Q: The target is a cupin type-2 domain-containing protein from Bacillota, and the starting design is an 85-residue minibinder.

Target: MEKINIADILEFTAEKSARKAIFKAGSLDTGLLLYAPGQTTPDHKHSDIDEVFYVISGKGTISINKEEISVKEKDIIFSPAGETHGFHNTSSDNWVVLQIKIDISSKE

Starting design: SLLTPEELYEKVKDEMYDLPPGFNLPVVARIYELIERGEIDKNEKRIARELGISLQDLYHLEYFIREIMEEAESRERRRRARRRR

Predicted starting complex, target first:
């Protein structure tokens, strides 16, 4: 069993968004996505990774297949393998998103 | 390294929706080399200028290249664990 408090790993910089790894075990990869105001992750996809996003604090915009949706604290988003997604902190506050990735490349 | 520069280039090309101007195999290969040497963070403005890309595009490419490298490492660890029973 492993436990952390995200307050111990929060870090924001002016230059770029960040991802902070939390747990890596088997097919599971858990991390935090950290966006200061205006920061982004460009639209991209993963052919073999399912993702769940949980908005821990703040708010922002997620692009799903190039369609923008607004998300806020406590929203949970599922993005299956092959779906294009991107992130943009359109707010004036820091935005913190829990990311859970499941690598499905070896599962049938 | 678990990936050739060509394999990494093809994965970046397939996964990013909008490819930055000046995206090509030499650019990806150079970023990959600098990450593996621990030198990517030493003068990012100069590196971006040498590659002919914006600093923001360098940051985005670095992010995805690191993600792909981590995915490859994770898959290799799982492969080894299954073989050990």
């Amino acid at each position: 069993m492993e436990k952390i408090n995200i307050a111990d790993i929060l870090e924001f910089t002016a230059e770029k968004s960040a991802r902070k790894a939390i747990f890596k075990a088997g097919s599971l990869d858990t991390g935090l996505l950290l966006y200061a105001p205006g920061q982004t992750t460009p639209d991209h996809k993963h052919s073999d990774i399912d993702e769940v996003f949980y908005v821990i604090s703040g708010k922002g915009t997620i692009s799903i297949n190039k369609e923008e949706i607004s998300v806020k604290e406590k929203d949970i988003i599922f993005s299956p393998a092959g779906e294009t997604h991107g992130f943009h902190n359109t707010s004036s506050d820091n935005w913190v998103v829990l990311q859970i990735k499941i690598d499905i490349s070896s599962k049938e | 390294s678990l990936l050739t520069p060509e394999e990494l280039y093809e994965k970046v090309k397939d996964e990013m929706y909008d490819l930055p101007p000046g995206f090509n195999l030499p650019v990806v290969a150079r970023i990959y080399e600098l990450i593996e040497r621990g030198e990517i963070d030493k003068n990012e403005k100069r590196i971006a200028r040498e590659l002919g890309i914006s600093l923001q595009d360098l940051y985005h490419l670095e992010y995805f290249i690191r993600e792909i490298m981590e995915e490859a490492e994770s898959r290799e660890r799982r492969r080894r664990a299954r073989r050990r029973r």

How does the binder sit?

A: Its fourth helix supplies most of the interface. Binder Tyr63 and Phe64 lie against the target's stretch from Thr41 to His44, while Glu62, Glu67 and Glu70 pair with target lysines, and Arg75 and Arg78 with target Asp103. Elsewhere, binder Glu15 and Tyr17 make backbone hydrogen bonds to target Lys45 and Asp43. All structures and outcomes here are computed, and none has been confirmed by experiment.

Q: What does M16L do?

A: Computed binding goes up, and this variant becomes the parent, the design that further substitutions build on. In a binder loop, Met16 only grazes target Asp43 and His44, and leucine adds a light touch on target Pro42. The branched side chain may fit better, but such faint contacts explain little.

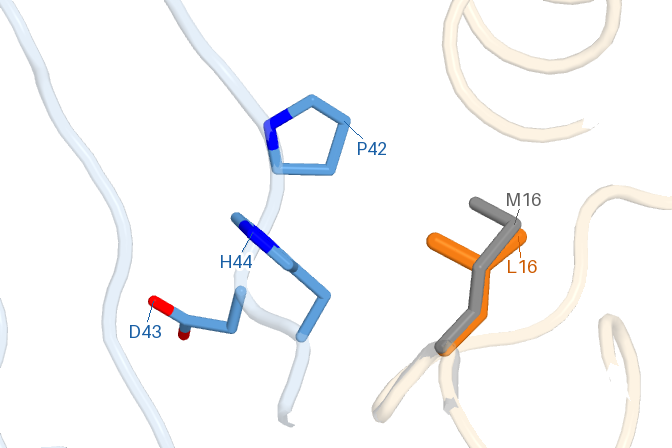
M16L near target Pro42, Asp43 and His44, with the old side chain gray, the new one orange and target residues blue. The close-ups each come from a single predicted structure, whose polar contacts are dashed; a bond that most other predictions lack is treated as absent in the text.

Q: And E15N/E67W?

A: This is a much poorer predicted binder, with no reliable pose. In the parent, binder Glu15 on the first helix bonds to the backbone of target Lys45, and Glu67 forms a salt bridge with target Lys101. Bulky, neutral tryptophan cannot make that bridge, though either substitution could be responsible.

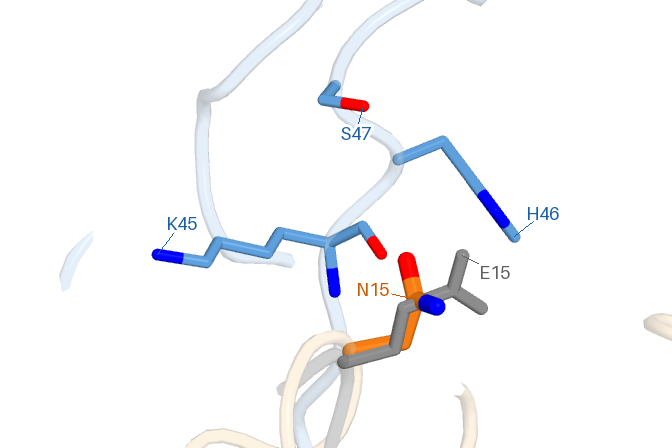
E15N beside target Lys45, His46 and Ser47.

Q: How does Y63F fare?

A: Computed binding hardly moves, so the parent stays. Binder Tyr63 rests against target Arg19 in this parent, whereas phenylalanine only brushes target Arg19 and Thr41. The hydroxyl appears to contribute little.

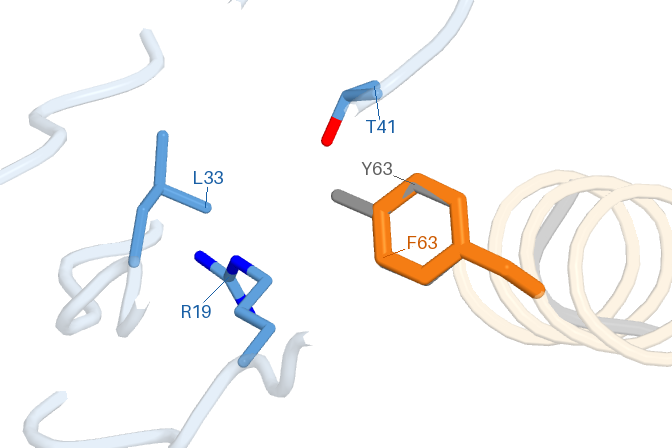
Y63F with target Arg19, Leu33 and Thr41.

Q: What about F64M, next door?

A: It is about as good a predicted binder and is not kept. Methionine, also hydrophobic, covers target Pro42 and His44 as the ring does. Binder Leu16 and Tyr63 settle against target Pro42, and binder Gln56 gains a hydrogen bond to target Thr40, with no net benefit.

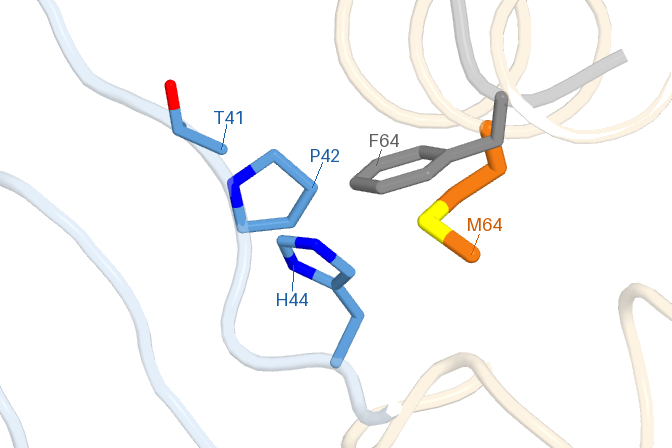
F64M beside target Thr41, Pro42 and His44.

Q: What happens with L16A/E67K/S74R?

A: Computed binding falls sharply, and the binder cannot be placed with confidence. Alanine shrinks the loop residue, and arginine enlarges binder Ser74, which just reaches target Gly26. Lysine at 67 puts a positive charge where an acid pairs with target Lys101. Repulsion is plausible, but the three effects cannot be separated.

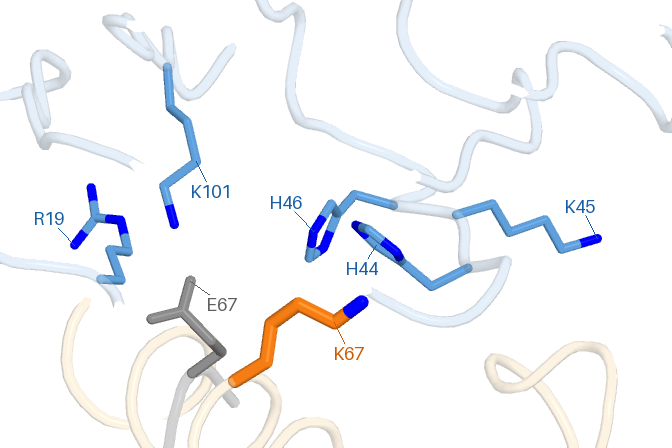
E67K among target Arg19, His44, His46 and Lys101.

Q: And with L16I/Y59H/E67Q?

A: The result is a far poorer predicted binder. Binder Ile16 only skims target Asp43 and His44. On the fourth helix, Tyr59 lies against target Glu15 and Lys16, but the smaller histidine retains only Lys16. Binder Gln67 trades the salt bridge to target Lys101 for a hydrogen bond. These losses may add up.

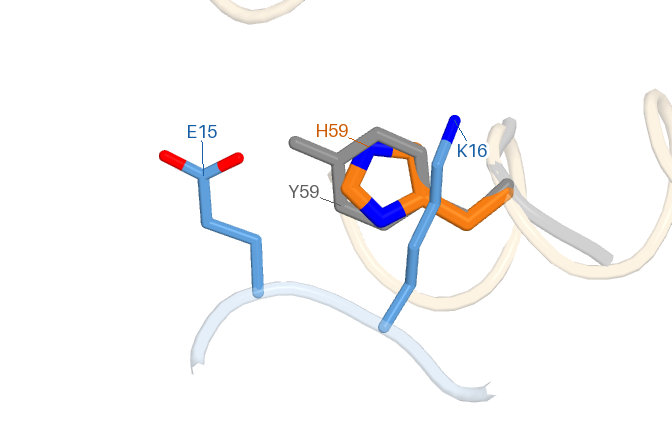
Y59H beside target Glu15 and Lys16.

Q: What does E67D do alone?

A: Computed binding holds level, and the parent is unchanged. Aspartate is one carbon shorter but still forms the salt bridge with target Lys101, which suggests that charge matters more than length here.

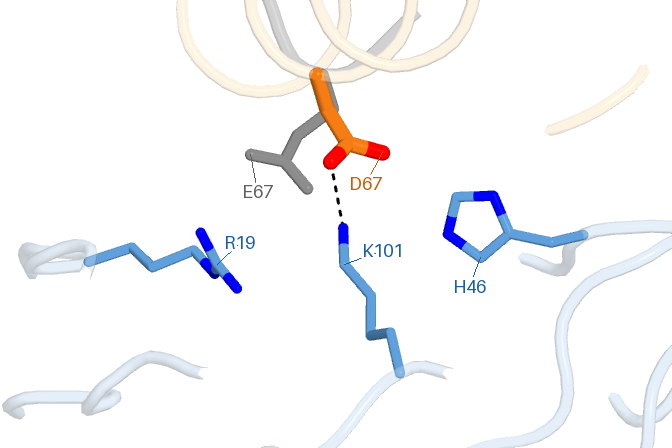
E67D with target Arg19, His46 and Lys101.

Q: How about D41E/F64M?

A: There is no real change in computed binding, so the pair is set aside. Binder Asp41, in a loop, has no lasting contact with the target, while the longer glutamate forms a salt bridge to target Lys16. Binder Met64 rests on target His44 but leaves Pro42, and binder Leu16, Gln56 and Tyr63 gain the same contacts as with F64M alone. The new bridge may be redundant, since binder Glu44 and Glu62 already pair with that lysine.

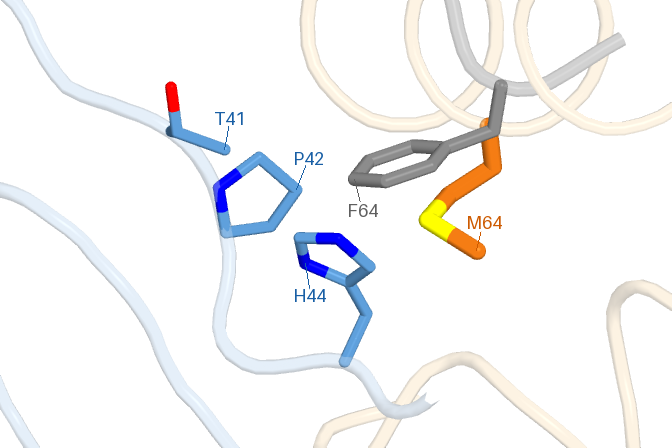
F64M near target Thr41, Pro42 and His44.

Q: What comes of E44Y/Y63F/F64M?

A: This is a better predicted binder, and all three substitutions join M16L in the parent. On the third helix, binder Tyr44 lies against target Lys16, replacing a salt bridge. Binder Phe63 shifts from target Arg19 to Thr41, Pro42 and His44, and Met64 keeps His44 while leaving Pro42. Binder Leu16 and Gln56 engage target Pro42 and Thr40, although binder Arg78 loses a hydrogen bond to the backbone of target Gly26.

Y63F and F64M are each neutral alone, so the gain could come from Tyr44 or from the combination, perhaps with flexible methionine making room for the neighbouring ring.

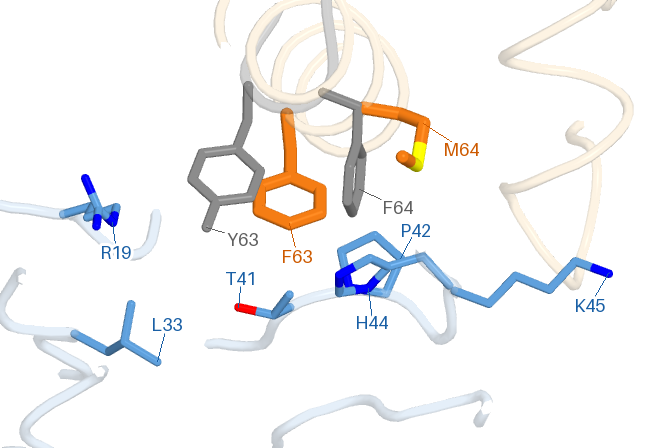
Y63F and F64M with target Arg19, Thr41, Pro42 and His44.

Q: What is the effect of Y59H/E62P/R75K?

A: Computed binding goes down steeply, leaving no dependable pose to inspect. In the parent, binder Tyr59 and Glu62 both hold target Lys16, and binder Arg75 bonds to target Asp103 and Ser105. Proline removes an acid and tends to break helices, so it may disturb the main binding helix, though it is not tested alone.

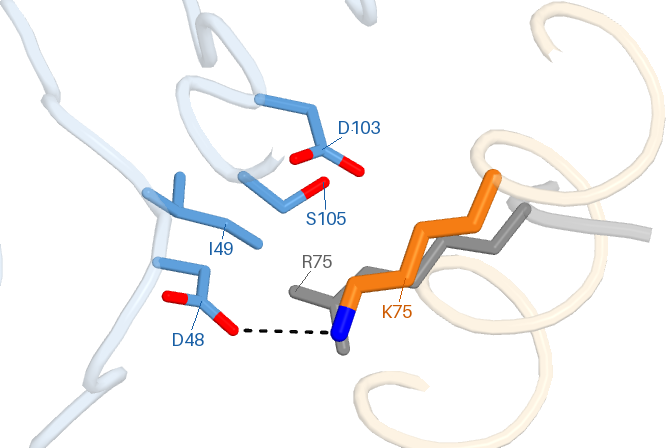
R75K near target Asp48, Ile49, Asp103 and Ser105.

Q: And E15R/L16Y/M64L?

A: That variant is a much poorer predicted binder. Binder Arg15 keeps the backbone bond to target Lys45 and adds a hydrogen bond to His46, and binder Leu64 still covers target His44. However, binder Tyr16 leaves target Pro42 and only grazes Asp43, while binder Tyr17 loses both its backbone bond and its packing with that aspartate. One reading is that the large ring at 16 displaces the loop, but the other substitutions may contribute.

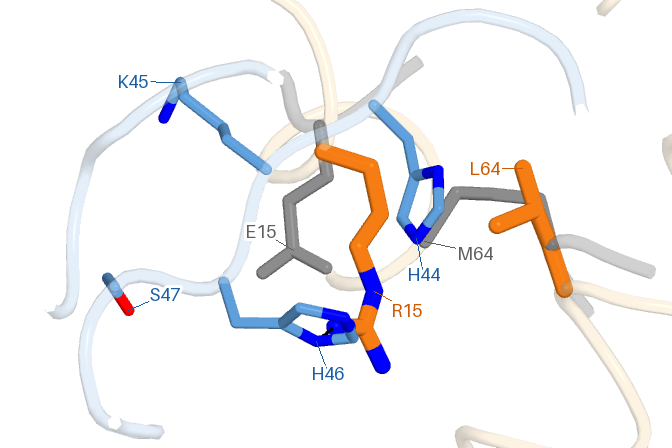
E15R and M64L beside target His44, Lys45, His46 and Ser47.

Q: How does E67L/E70K/R75Q turn out?

A: Computed binding drops a long way. Binder Leu67 still touches target His46 but cannot pair with Lys101. Reversing the charge at binder position 70 forfeits the bridge to target Lys24 and puts a lysine near target Arg19. Binder Gln75 lets go of target Asp103 and Ser105, and binder Arg78 comes off target Gly26. Losing salt bridges all along the helix is the likely cause.

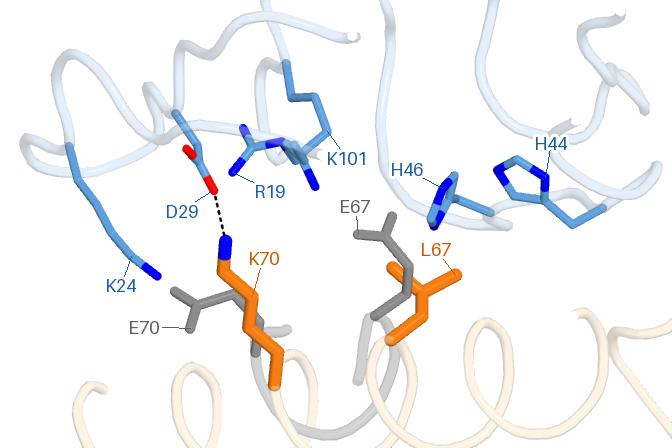
E67L and E70K among target Arg19, Lys24, Asp29, His46 and Lys101.

Q: What about Y17V?

A: As a predicted binder it is roughly the parent's equal, and tyrosine stays. Valine preserves the loop's backbone bond to target Asp43 and still lies against Asp43 and Thr84, exchanging target Lys66 for His44. Binder Arg78 also gains a hydrogen bond to target Ser106. The backbone at 17 seems to matter more than the ring.

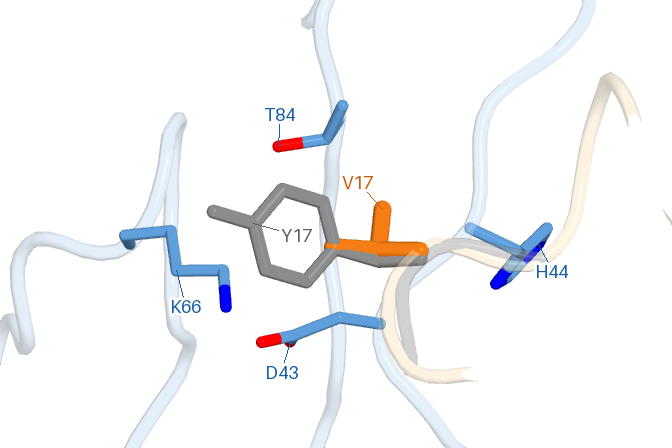
Y17V with target Asp43, His44, Lys66 and Thr84.

Q: And D18E?

A: Computed binding is essentially unchanged, so the parent stands. In the binder loop, Asp18 pairs with target Lys66 but sits near the like charge of target Asp43. Glutamate holds neither contact, so the lost attraction and relieved repulsion may cancel. Binder Arg75 also loses its hydrogen bond to target Ser105.

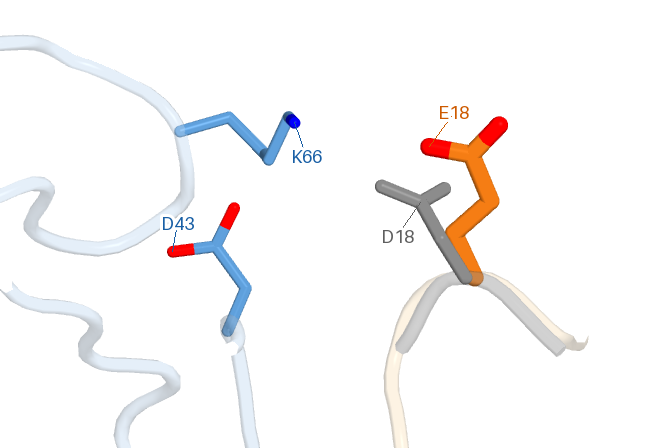
D18E beside target Asp43 and Lys66.

Q: What does E67D/S74N do?

A: Computed binding goes up, and both substitutions pass into the parent. Binder Asp67 keeps the bridge to target Lys101 and turns packing against His46 into a hydrogen bond. Where binder Ser74 only skims target Gly26, asparagine's longer amide side chain hydrogen-bonds to target Asp29. Binder Glu70 adds a bridge to target Arg19 and leans on Lys24, and binder Met64 reaches target Pro42, while binder Arg75 gives up target Ser105.

E67D alone is neutral on an earlier parent, which points to Asn74 or the pairing, but S74N is never isolated.

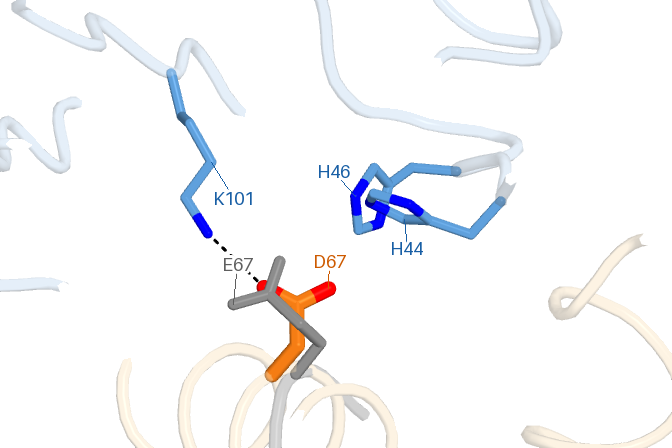
E67D with target His44, His46 and Lys101.

Q: How about F63K/E71K?

A: It makes a far poorer predicted binder, with no trustworthy pose. In the parent, binder Phe63 covers target Thr41, Pro42 and His44, and binder Glu71 rests on target Ile49 near Asp103. Lysine at 71 might ease repulsion from that aspartate, but the pair removes a well-seated ring and adds positive charge against a lysine-rich site. Either could account for the loss.

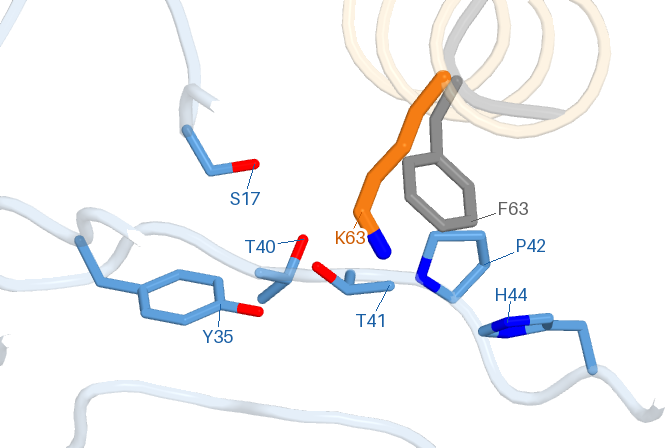
F63K, laid onto the parent's pose, near target Tyr35, Thr41, Pro42 and His44.

Q: Which design is best overall?

A: The one carrying M16L/E44Y/Y63F/F64M/E67D/S74N. It is a far better predicted binder than the starting design, and its interface is modelled with confidence.

Final design: SLLTPEELYEKVKDELYDLPPGFNLPVVARIYELIERGEIDKNYKRIARELGISLQDLYHLEFMIRDIMEEAENRERRRRARRRR

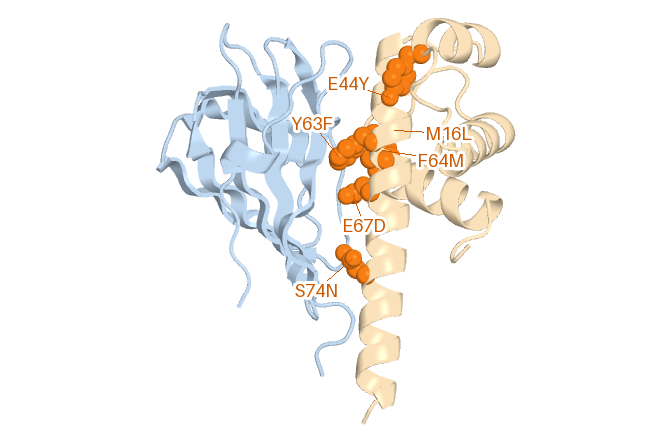
The whole final complex, with the target pale blue, the binder pale orange and side chains that differ from the start as orange spheres.

Q: What does this target want from a binder?

A: The predictions favor hydrophobic cover around target Pro42 and His44, supplied by binder Leu16, Phe63 and Met64. Beside it, binder positions 15 and 17 make backbone bonds to target Lys45 and Asp43, with either tyrosine or valine serving at 17. Binder Tyr44, Tyr59 and Glu62 surround target Lys16 with rings and an acid.

Along the fourth helix, they favor complementary charges and polar groups: an acid at 67 for target Lys101, another at 70 for target Arg19 and Lys24, asparagine at 74 for target Asp29, and arginines at 75 and 78 for target Asp103.

The warnings all come from combined substitutions, so individual blame is uncertain. With that caveat, the predictions argue against removing or reversing those charges, putting lysine at 63 and 71, shrinking Tyr59 to histidine, placing proline in the binding helix, or crowding the loop with a large ring at 16.